# Substitutions at an antibody interface with a GNAT acetyltransferase

The target was a GNAT-family acetyltransferase from Actinomycetota: MRIRAVRESELELLQEIERAAGQAFRDIGMPEIAEDPPLPVSVLDGYRRAGRAWVADLDGPAGYVITDVVDGHPHVEQVSVHPRAARRGVGRALIGHLAAPVLTLTTFAEVPWNAPYYRRLGFVELADAELTPALREIREREAEHGLDRWPRICMRRCL

The starting binder was an antibody Fv: VH: EVQLVESGGGLVQPGGSLRLSCAASGFTIIHFALHWVRQAPGKGLEWVAKIGAKVQIKYYADSVKGRFTISADTSKNTAYLQMNSLRAEDTAVYYCSRAAERLHSALFAYWGQGTLVTVSS VL: DIQMTQSPSSLSASVGDRVTITCRASQDIDYNLAWYQQKPGKAPKLLIYSEYPLFSGVPSRFSGSRSGTDFTLTISSLQPEDFATYYCQQGQSRRQRTFGQGTKVEIK

Predicted complex (target, then binder):
Amino acid sequence: MRIRAVRESELELLQEIERAAGQAFRDIGMPEIAEDPPLPVSVLDGYRRAGRAWVADLDGPAGYVITDVVDGHPHVEQVSVHPRAARRGVGRALIGHLAAPVLTLTTFAEVPWNAPYYRRLGFVELADAELTPALREIREREAEHGLDRWPRICMRRCL
Amino acid sequence: EVQLVESGGGLVQPGGSLRLSCAASGFTIIHFALHWVRQAPGKGLEWVAKIGAKVQIKYYADSVKGRFTISADTSKNTAYLQMNSLRAEDTAVYYCSRAAERLHSALFAYWGQGTLVTVSS
Amino acid sequence: DIQMTQSPSSLSASVGDRVTITCRASQDIDYNLAWYQQKPGKAPKLLIYSEYPLFSGVPSRFSGSRSGTDFTLTISSLQPEDFATYYCQQGQSRRQRTFGQGTKVEIK
């Protein structure tokens, strides 16, 4: 398995990965998330051009991660693994590739492959009082688009 | 179905006050943000204010800061715009709006029909 | 502050015409541009978000594109219901939502 930058020709394939990975949300009573269209190609191309989009190559792209820069550190915006590559350490390899002393992300608190998974990777939940202004602005945008219909948290990992 | 219904507009003299309401249905406002956007007669669209209803985080355009107060009553599923010290240039149709559910999507996906505020002697 | 400048301010066209409207951002906003349609006496209606995706229910004759800080809305074959005013809007600033001044599309 090789982690590499995404190619321009692969952006629609990232959408297919996100769409396939999202189907698991149906099984836990979150069909709205499963039915969301994937990130538009215009958005994914923005991450590619900025050098903040990577794929896990396992006989072709099997997962991807995109990041924002928040407080000078990588913030995981999206990580998706195709179900065909489930349980092969793809998510761990993608996160590990970021190789940053500080990583942050936001995630659903109670979804098994979200916060519980990131805890196993060494992330800890940030209390509301610990949120920086930039992290708070991210949470505000998420709430604006209705993601707070389900419990969400911000997490941080320090190496 | 997402619906937003504005009310409370009317004729008011300069220096007066009005309170606008935005009654929401088809979603629960506590999980979203609501916006006010206005349009003066014959003019373009101008963003006015935003409230994140859960923690009551509020933002205002410079043109209204200090005079307008946005609020939300989650038990009534309703947002409000309290407008004080009204001026002739505040004359506009006031719309309530909400973002689409999808991240990286538009901020103004759902709109009410608007309520007219006329500030005139 | 990010300023959005639309051109033209108005245009006249016939049913079946190809129509283009341009919006220029005063600084780089990447893909963070939406297009709205507004008919007289009605609320705005979202057409396009994030540069080019169509919002639900929007006909495929509408399309969006970008070159640098210049964004274009195209109507490939104008229909009677497309006579309206069109606004662009940037969403990059979370605290400031800037609209273009509008482009009125009228019957020739």
């Amino acid at each position: 398995m090789r982690i590499r930058a995404v190619r321009e020709s692969e952006l629609e394939l990232l959408q297919e990965i996100e769409r396939a990975a999202g189907q698991a949300f149906r099984d836990i009573g979150m069909p709205e998330i499963a039915e969301d269209p994937p990130l538009p190609v215009s958005v994914l191309d923005g991450y590619r051009r900025a050098g903040r989009a990577w794929v896990a190559d396992l006989d072709g792209p099997a997962g991807y991660v995109i990041t924002d820069v928040v407080d000078g550190h990588p913030h995981v915006e999206q990580v998706s693994v195709h179900p065909r590559a489930a349980r092969r350490g793809v998510g761990r390899a993608l996160i590990g590739h970021l190789a940053a002393p500080v990583l942050t992300l936001t995630t659903f608190a109670e979804v098994p492959w979200n916060a519980p998974y990131y805890r196993r990777l060494g992330f800890v939940e940030l209390a509301d009082a610990e949120l920086t202004p930039a992290l708070r602005e991210i949470r505000e945008r998420e709430a604006e688009h209705g993601l707070d219909r389900w419990p969400r948290i911000c997490m941080r990992r320090c190496l | 179905e997402v619906q937003l219904v504005e009310s409370g507009g009317g004729l008011v003299q300069p220096g007066g006050s009005l309170r606008l309401s935005c009654a929401a249905s088809g979603f629960t406002i506590i999980h979203f943000a609501l916006h006010w956007v206005r349009q003066a007669p014959g003019k373009g669209l101008e963003w006015v204010a935003k409230i994140g209803a859960k923690v009551q985080i509020k933002y205002y355009a410079d043109s209204v800061k200090g005079r307008f107060t946005i609020s939300a009553d989650t038990s009534k599923n309703t947002a409000y715009l309290q407008m004080n010290s009204l001026r002739a240039e505040d004359t506009a149709v006031y719309y309530c709006s909400r973002a689409a559910e999808r991240l990286h999507s538009a901020l103004f996906a759902y709109w009410g029909q608007g309520t007219l505020v006329t500030v005139s002697s | 502050d990010i300023q959005m400048t639309q051109s033209p301010s108005s245009l006249s066209a016939s049913v079946g015409d190809r129509v283009t409207i341009t919006c220029r951002a005063s600084q780089d906003i990447d893909y963070n541009l939406a297009w709205y349609q507004q008919k007289p006496g009605k609320a705005p209606k979202l057409l396009i978000y994030s540069e080019y995706p169509l919002f639900s229910g929007v006909p495929s004759r509408f399309s969006g594109s970008r070159s640098g800080t210049d964004f274009t809305l195209t109507i490939s074959s104008l229909q009677p219901e497309d006579f309206a005013t069109y606004y662009c809007q940037q969403g990059q600033s979370r605290r400031q939502r800037t609209f273009g001044q509008g482009t009125k599309v009228e019957i020739k």

The site was largely helical. The heavy chain covered most of a charged stretch from target E137 to R149, while the light chain reached target P40, S42, V43 and R49 as well as part of that stretch. Below, binder residues are marked heavy or light, and unmarked residues belong to the target. Numbering runs sequentially along each chain.

All structures and binding outcomes here were computed, and none was measured in an experiment.

## Step 1: heavy E101T; light D30Y, Y52D, R94S

Heavy E101 only grazed the target. Light D30 formed a salt bridge with R49, light Y52 hydrogen-bonded to the S42 backbone, and light R94 lay against E137, near the like-charged R141.

Once these substitutions were made, the binder was predicted to grip about as tightly as the starting design, which was retained. Light Y30 lost the salt bridge, light D52 bonded to S42, and light S94 touched R141 while its backbone bonded to E137. Relief of charge repulsion may have offset the lost bridge.

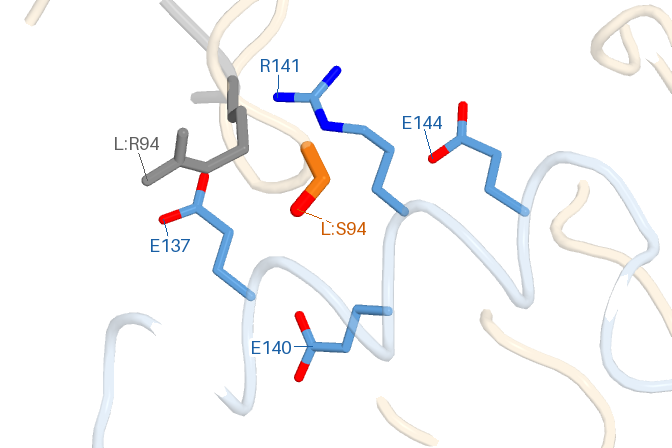
Light R94S is shown with the old side chain gray, the new one orange, and target E137, E140, R141 and E144 blue. Dashes in these pictures mark polar contacts in a single prediction; the description keeps to bonds found in a majority of the models.

## Step 2: heavy A99L, A100S, E101S, L103P

In CDR-H3, heavy A99 sat against E144 and H145, the heavy A100 backbone bonded to H145, and heavy E101 was peripheral. Heavy L103 rested on R141, E142 and H145.

Carrying these substitutions, the binder formed a far weaker predicted interaction than the best design so far. Heavy S100 kept the backbone bond, but heavy L99 lost E144 and heavy P103 made little contact. Leucine may have been too bulky at heavy 99, although its effect was not isolated.

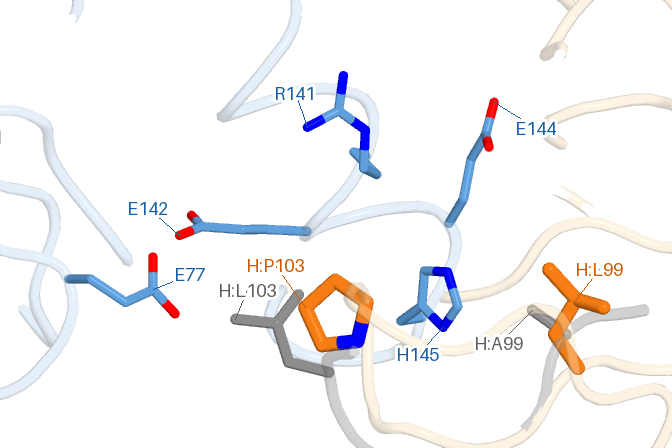
Heavy L103P and A99L are shown with target R141, E142, E144 and H145.

## Step 3: heavy H31L, H104F

Heavy H31 lay against D148 and R149 and bonded to the D148 backbone. Heavy H104 touched L39 and V43 and bonded to E77.

With both histidines replaced, the modelled binder held the target less firmly. Heavy L31 kept only R149, and heavy F104 merely brushed L39 and P40. Neither new side chain can donate a hydrogen bond, which probably contributed.

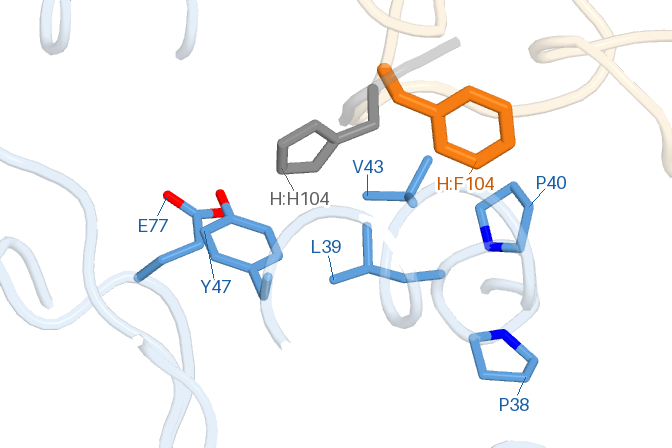
Heavy H104F is shown with target L39, P40, V43 and E77.

## Step 4: heavy H31E, K50R

Heavy H31 contacted D148 and R149, while heavy K50 pressed against E144 in a salt bridge.

Once both were changed, the predicted grip was far looser than that of the best design so far. Heavy E31 touched only R149. Heavy R50 kept the bridge, but heavy A99 lost E144 and H145. Glutamate may have been unwelcome beside the acidic D148, and the larger head of arginine may have disturbed the fit around E144.

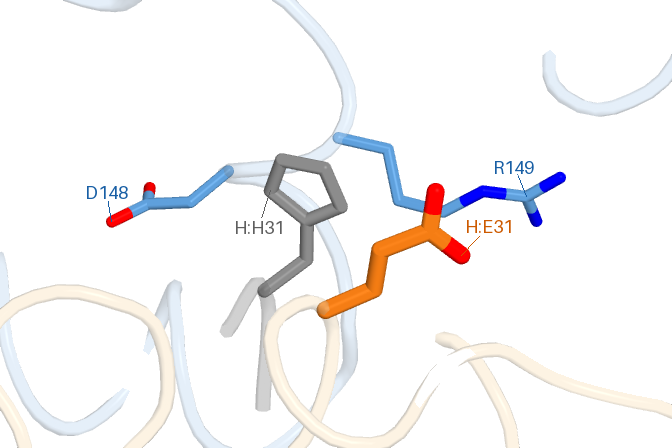
Heavy H31E is shown with target D148 and R149.

## Step 5: heavy A100N; light Y49I

Heavy A100 bonded to H145 through its backbone, and the framework residue light Y49 skimmed P40.

Carrying this pair, the binder formed a far weaker computed interaction. It could not be placed reliably on the target, so no contacts were available to explain the loss.

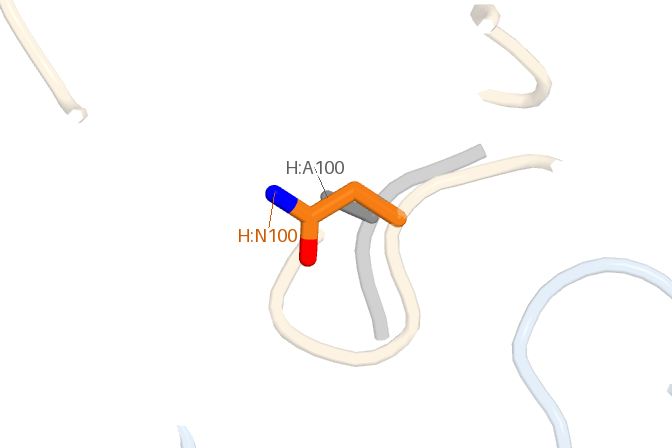
Heavy A100N is shown, with no target residue near enough to draw.

## Step 6: heavy H31N, A99M; light Y31F, R94K

Heavy H31 met D148 and R149, and heavy A99 met E144 and H145. Light Y31 rested on S42 and V43, and light R94 on E137.

With these substitutions, the binder was predicted to hold less firmly. Heavy N31 gained a backbone bond to G146 but lost D148, and heavy M99 scarcely touched the target. Light F31 lost S42, while light K94 remained near the positive R141. A larger residue at heavy 99 again made less contact, suggesting limited room.

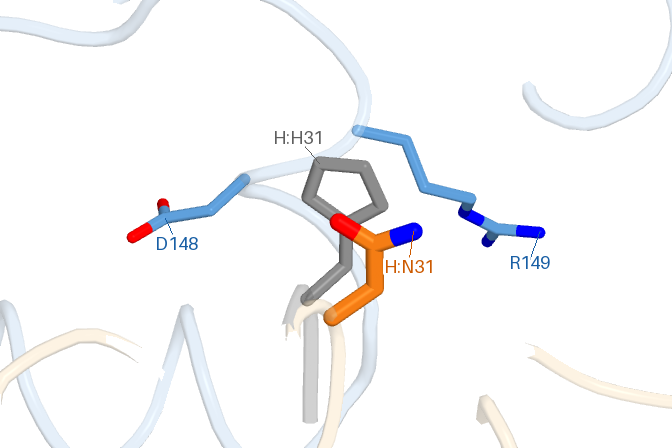
Heavy H31N is shown with target D148 and R149.

## Step 7: heavy L103E; light Y31P, Y49W, S50D

Heavy L103 lay on R141, E142 and H145. Light Y31 touched S42 and V43, light Y49 grazed P40, and the light S50 backbone bonded to S42.

Once these were replaced, the binder was expected to grip far more loosely. Heavy E103 touched L147 but sat near the acidic E77 and E142. Light P31 kept V43, light W49 met P40, and light D50 lost its bond, as did heavy H35 with E144. Charge repulsion plausibly helped outweigh new salt bridges elsewhere.

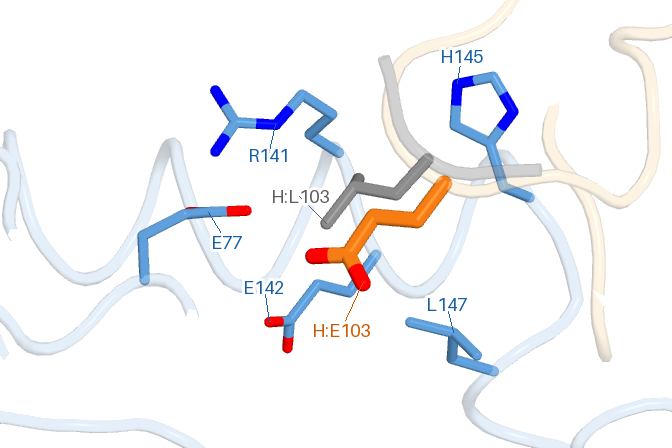
Heavy L103E is shown with target E77, E142, H145 and L147.

## Step 8: heavy R102N; light Y52D

Heavy R102 lay along D36 and P37, its backbone bonded to H145. Light Y52 both touched and bonded to S42.

Carrying these substitutions, the binder formed a predicted interaction that roughly matched the best design so far, and neither was kept. Heavy N102 retained the H145 bond and added bonds to D36 and the P37 backbone, while light D52 bonded to S42. Exchanging packing for hydrogen bonds appeared to be an even trade.

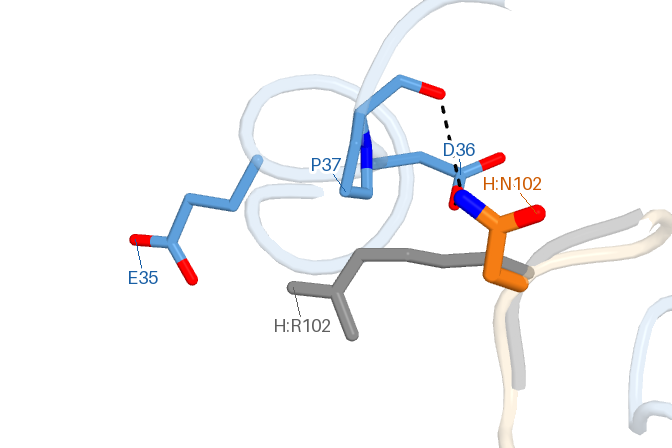
Heavy R102N is shown with target E35, D36 and P37.

## Step 9: heavy E101Y; light Y49V

Heavy E101 made only glancing contact with H145 and R149, as did light Y49 with P40.

With this pair, the modelled binder held the target far less firmly. Heavy Y101 reached E32, G146 and W150 and bonded to R149, while light V49 had no stable contact. Heavy F32 lost R149, and the CDR-H3 contacts with H145 were rearranged. The new tyrosine may have displaced its neighbours, or the framework change may have removed support for the loops.

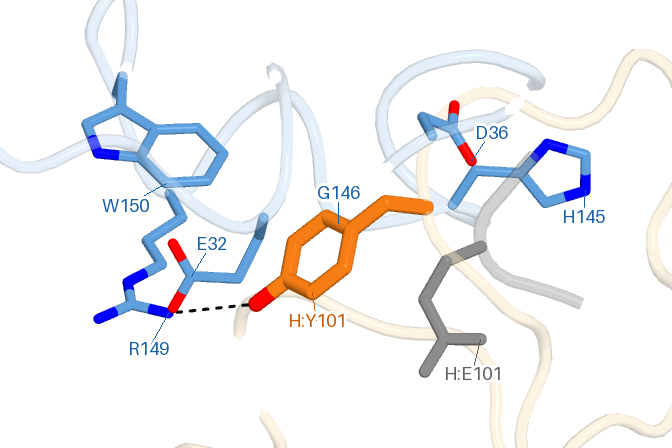
Heavy E101Y is shown with target E32, G146, R149 and W150.

## Step 10: heavy K50R, S105K, L107Y; light Y52H

Heavy K50 and heavy L107 both contacted E144, heavy S105 brushed H145, and light Y52 bonded to S42.

Once these substitutions were made, the computed grip was far looser. Heavy R50 kept the salt bridge, but heavy K105 and Y107 found no lasting partner, and light H52 touched S42 without bonding. Heavy H35 also lost its bond to E144, suggesting that larger side chains had distorted the pocket around that glutamate.

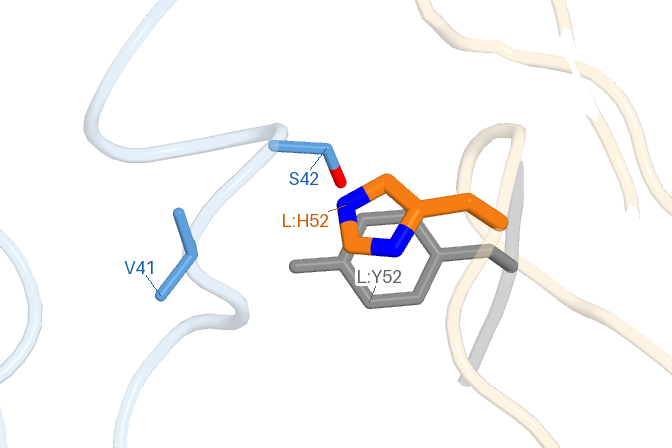
Light Y52H is shown with target V41 and S42.

## Step 11: heavy H31L, K50R, E101Q, H104L

Heavy H31, K50 and H104 made polar contacts with D148, E144 and E77, respectively. Heavy E101 was marginal.

Carrying these substitutions, the binder formed a far weaker predicted interaction, leaving the starting design still the best so far. Heavy R50 bridged to E144, but the other new residues made little or no contact, and heavy H35 and A99 lost E144. Giving up several polar anchors together was the likely cost.

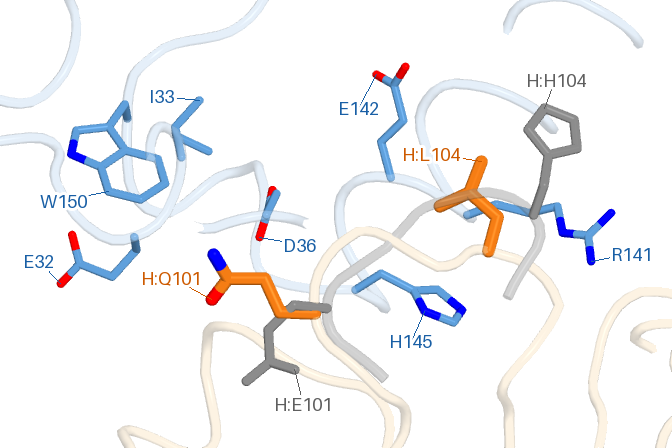
Heavy H104L and E101Q are shown near target D36, E142 and H145, with the old binder laid onto the new pose.

## Step 12: heavy H31Y, G52L

Heavy H31 touched D148 and R149 and bonded to the D148 backbone. Heavy G52 had no regular contact with the target.

With these substitutions, the binder was predicted to hold more firmly, and both were carried forward. Heavy Y31 lost the hydrogen bond but stayed against D148 and R149. Heavy L52 covered E140, A143 and E144, while heavy A33 and K54 gained bonds to the backbones of E144 and D148. Leucine probably filled empty space against the helix, where alanine and glutamate stems offer nonpolar surface, though the two substitutions were not tested separately.

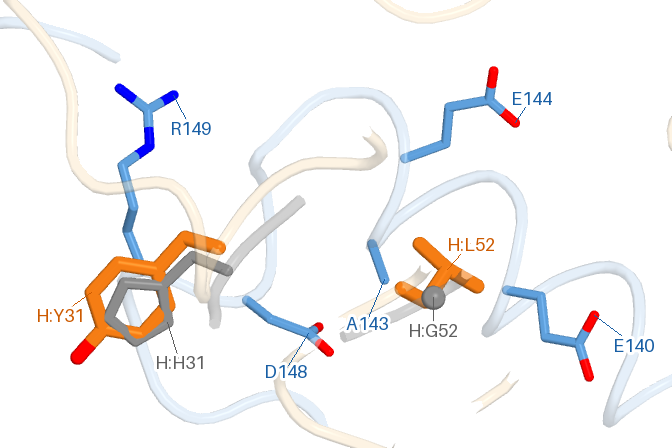
Heavy H31Y and G52L are shown with target E140, A143, E144, D148 and R149.

## Step 13: heavy V55W, L103P

In the new best design so far, heavy V55 had no stable contact, and heavy L103 touched R141, E142, H145 and L147.

Once both were replaced, the predicted grip was about as tight as before, and the pair was set aside. Heavy W55 spread over R139, E140 and A143 and bonded to D148, while heavy P103 kept only H145 and L147. The gain and loss may have cancelled.

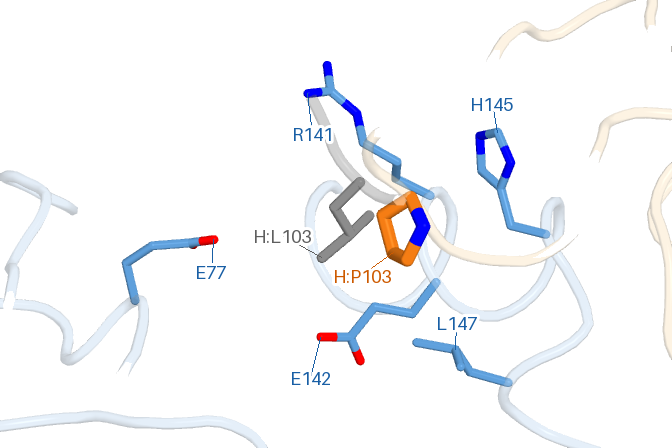
Heavy L103P is shown with target R141, E142, H145 and L147.

## Step 14: heavy Y31R; light Y49E, P53A, R94K

Heavy Y31 lay on D148 and R149. Light P53 rested on P40, which light Y49 grazed, and light R94 now bridged to E137 and E140.

Carrying these substitutions, the binder formed a weaker computed interaction than the best design so far. Heavy R31 lost D148, light E49 and A53 left P40 uncovered, and light K94 made neither salt bridge. The hydrogen bonds gained in step 12 also vanished, so the cost was probably shared.

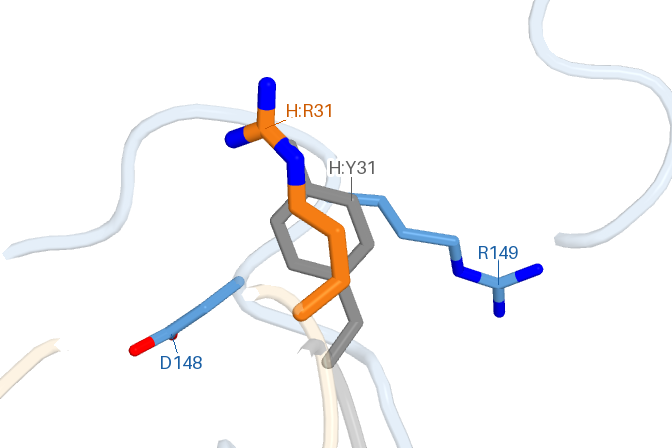
Heavy Y31R is shown with target D148 and R149.

## Step 15: heavy R102K; light Y52L

Heavy R102 touched D36 and bonded through its backbone to H145. Light Y52 bonded to the S42 backbone.

With this pair, the modelled binder held about as firmly, and the best design so far stood. Heavy K102 kept both contacts and added P37, while light L52 only skimmed P40. Heavy 102 may have tolerated the exchange because its bond to H145 required no particular side chain.

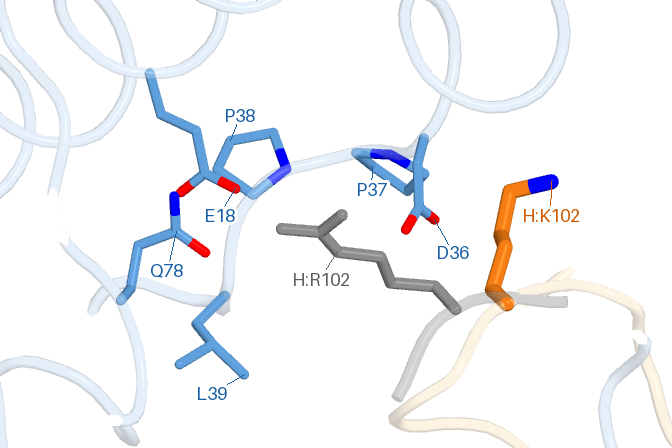
Heavy R102K is shown with target D36, P37 and P38.

## Step 16: heavy V55W, R102N, L103P; light Y52Q

Heavy V55 lacked a partner, heavy R102 met D36 and H145, heavy L103 touched R141, E142, H145 and L147, and light Y52 engaged S42.

Once these substitutions were made, the binder was predicted to grip more tightly, and all four were carried forward. Heavy W55 and P103 repeated their contacts from step 13, heavy N102 kept D36 and H145, and light Q52 rested on S42. Light R94 gained a salt bridge to E144 and a bond to H145, and light R95 gained a bridge to E140.

The heavy substitutions had all appeared in steps with no clear gain. The benefit therefore seemed to depend on the combination, perhaps by letting CDR-L3 settle against the acidic helix.

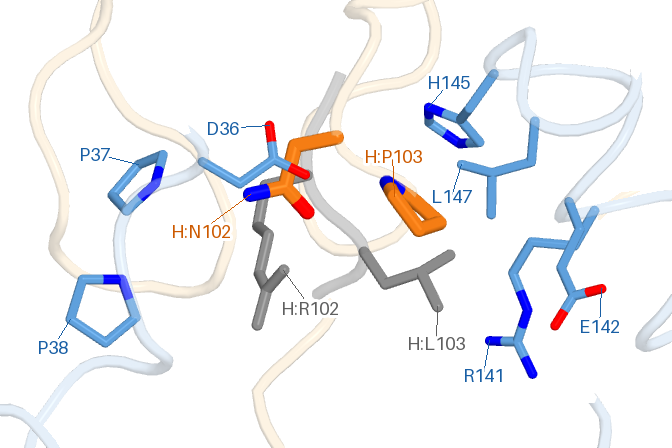
Heavy L103P and R102N are shown with target D36, R141, H145 and L147.

## Step 17: heavy Y31V, N102Y; light Q52Y, R95N

Heavy Y31 contacted G146, D148 and R149, and heavy N102 contacted D36 and H145. Light Q52 touched S42, and light R95 bridged to E137 and E140.

Carrying these substitutions, the binder formed a weaker predicted interaction, so they were dropped. Heavy V31 kept only R149, and heavy Y102 took over H145 and L147 from heavy P103. Light Y52 moved to P40, and light N95 lost both bridges. The missing charge and reduced contact at heavy 31 were plausible causes.

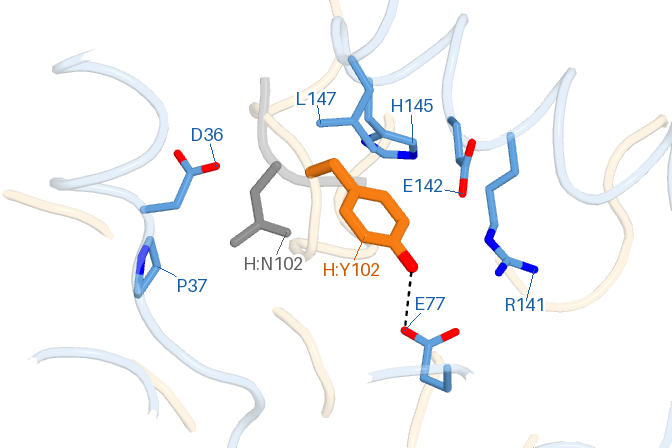
Heavy N102Y is shown with target D36, H145 and L147.

## The final design and what the predictions favored

The best design overall came from step 16 and was predicted to bind better than the start. It carried heavy H31Y, G52L, V55W, R102N and L103P, plus light Y52Q.

Its sequence was: VH: EVQLVESGGGLVQPGGSLRLSCAASGFTIIYFALHWVRQAPGKGLEWVAKILAKWQIKYYADSVKGRFTISADTSKNTAYLQMNSLRAEDTAVYYCSRAAENPHSALFAYWGQGTLVTVSS VL: DIQMTQSPSSLSASVGDRVTITCRASQDIDYNLAWYQQKPGKAPKLLIYSEQPLFSGVPSRFSGSRSGTDFTLTISSLQPEDFATYYCQQGQSRRQRTFGQGTKVEIK

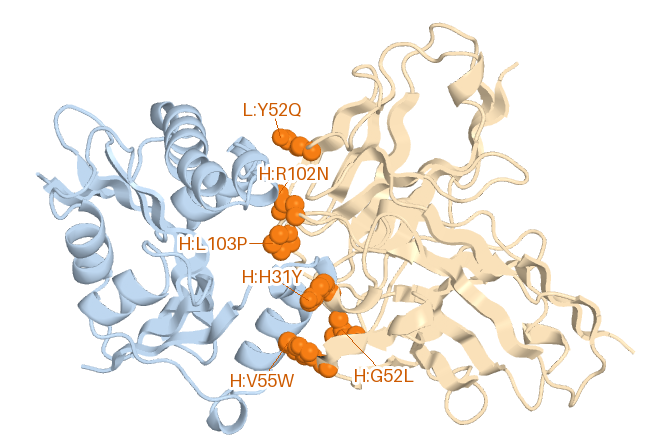
The final complex is shown with the target pale blue, the binder pale orange, and side chains that differ from the start as orange spheres.

The predictions favored a close fit around E144 and H145, built from histidine at heavy 35, lysine at heavy 50, alanines at heavy 99 and 100, and leucine at heavy 107. Beside that core, they favored large hydrophobic side chains at heavy 52 and 55 over E140 and A143, and arginines at light 94 and 95 facing the glutamates. They also favored an aromatic ring at heavy 31 against D148 and R149, and histidine at heavy 104 to bond with E77. Heavy 102 and light 52 accepted more variety.

Most substitutions were seen only in combination, so the warnings remain inferences. The predictions argued against arginine at heavy 50, extra bulk at heavy 99, 100 or 107, an acid at heavy 103, and replacing light Y49 despite its slight contact. They favored filling unused space beside the helix while keeping the existing polar anchors in place.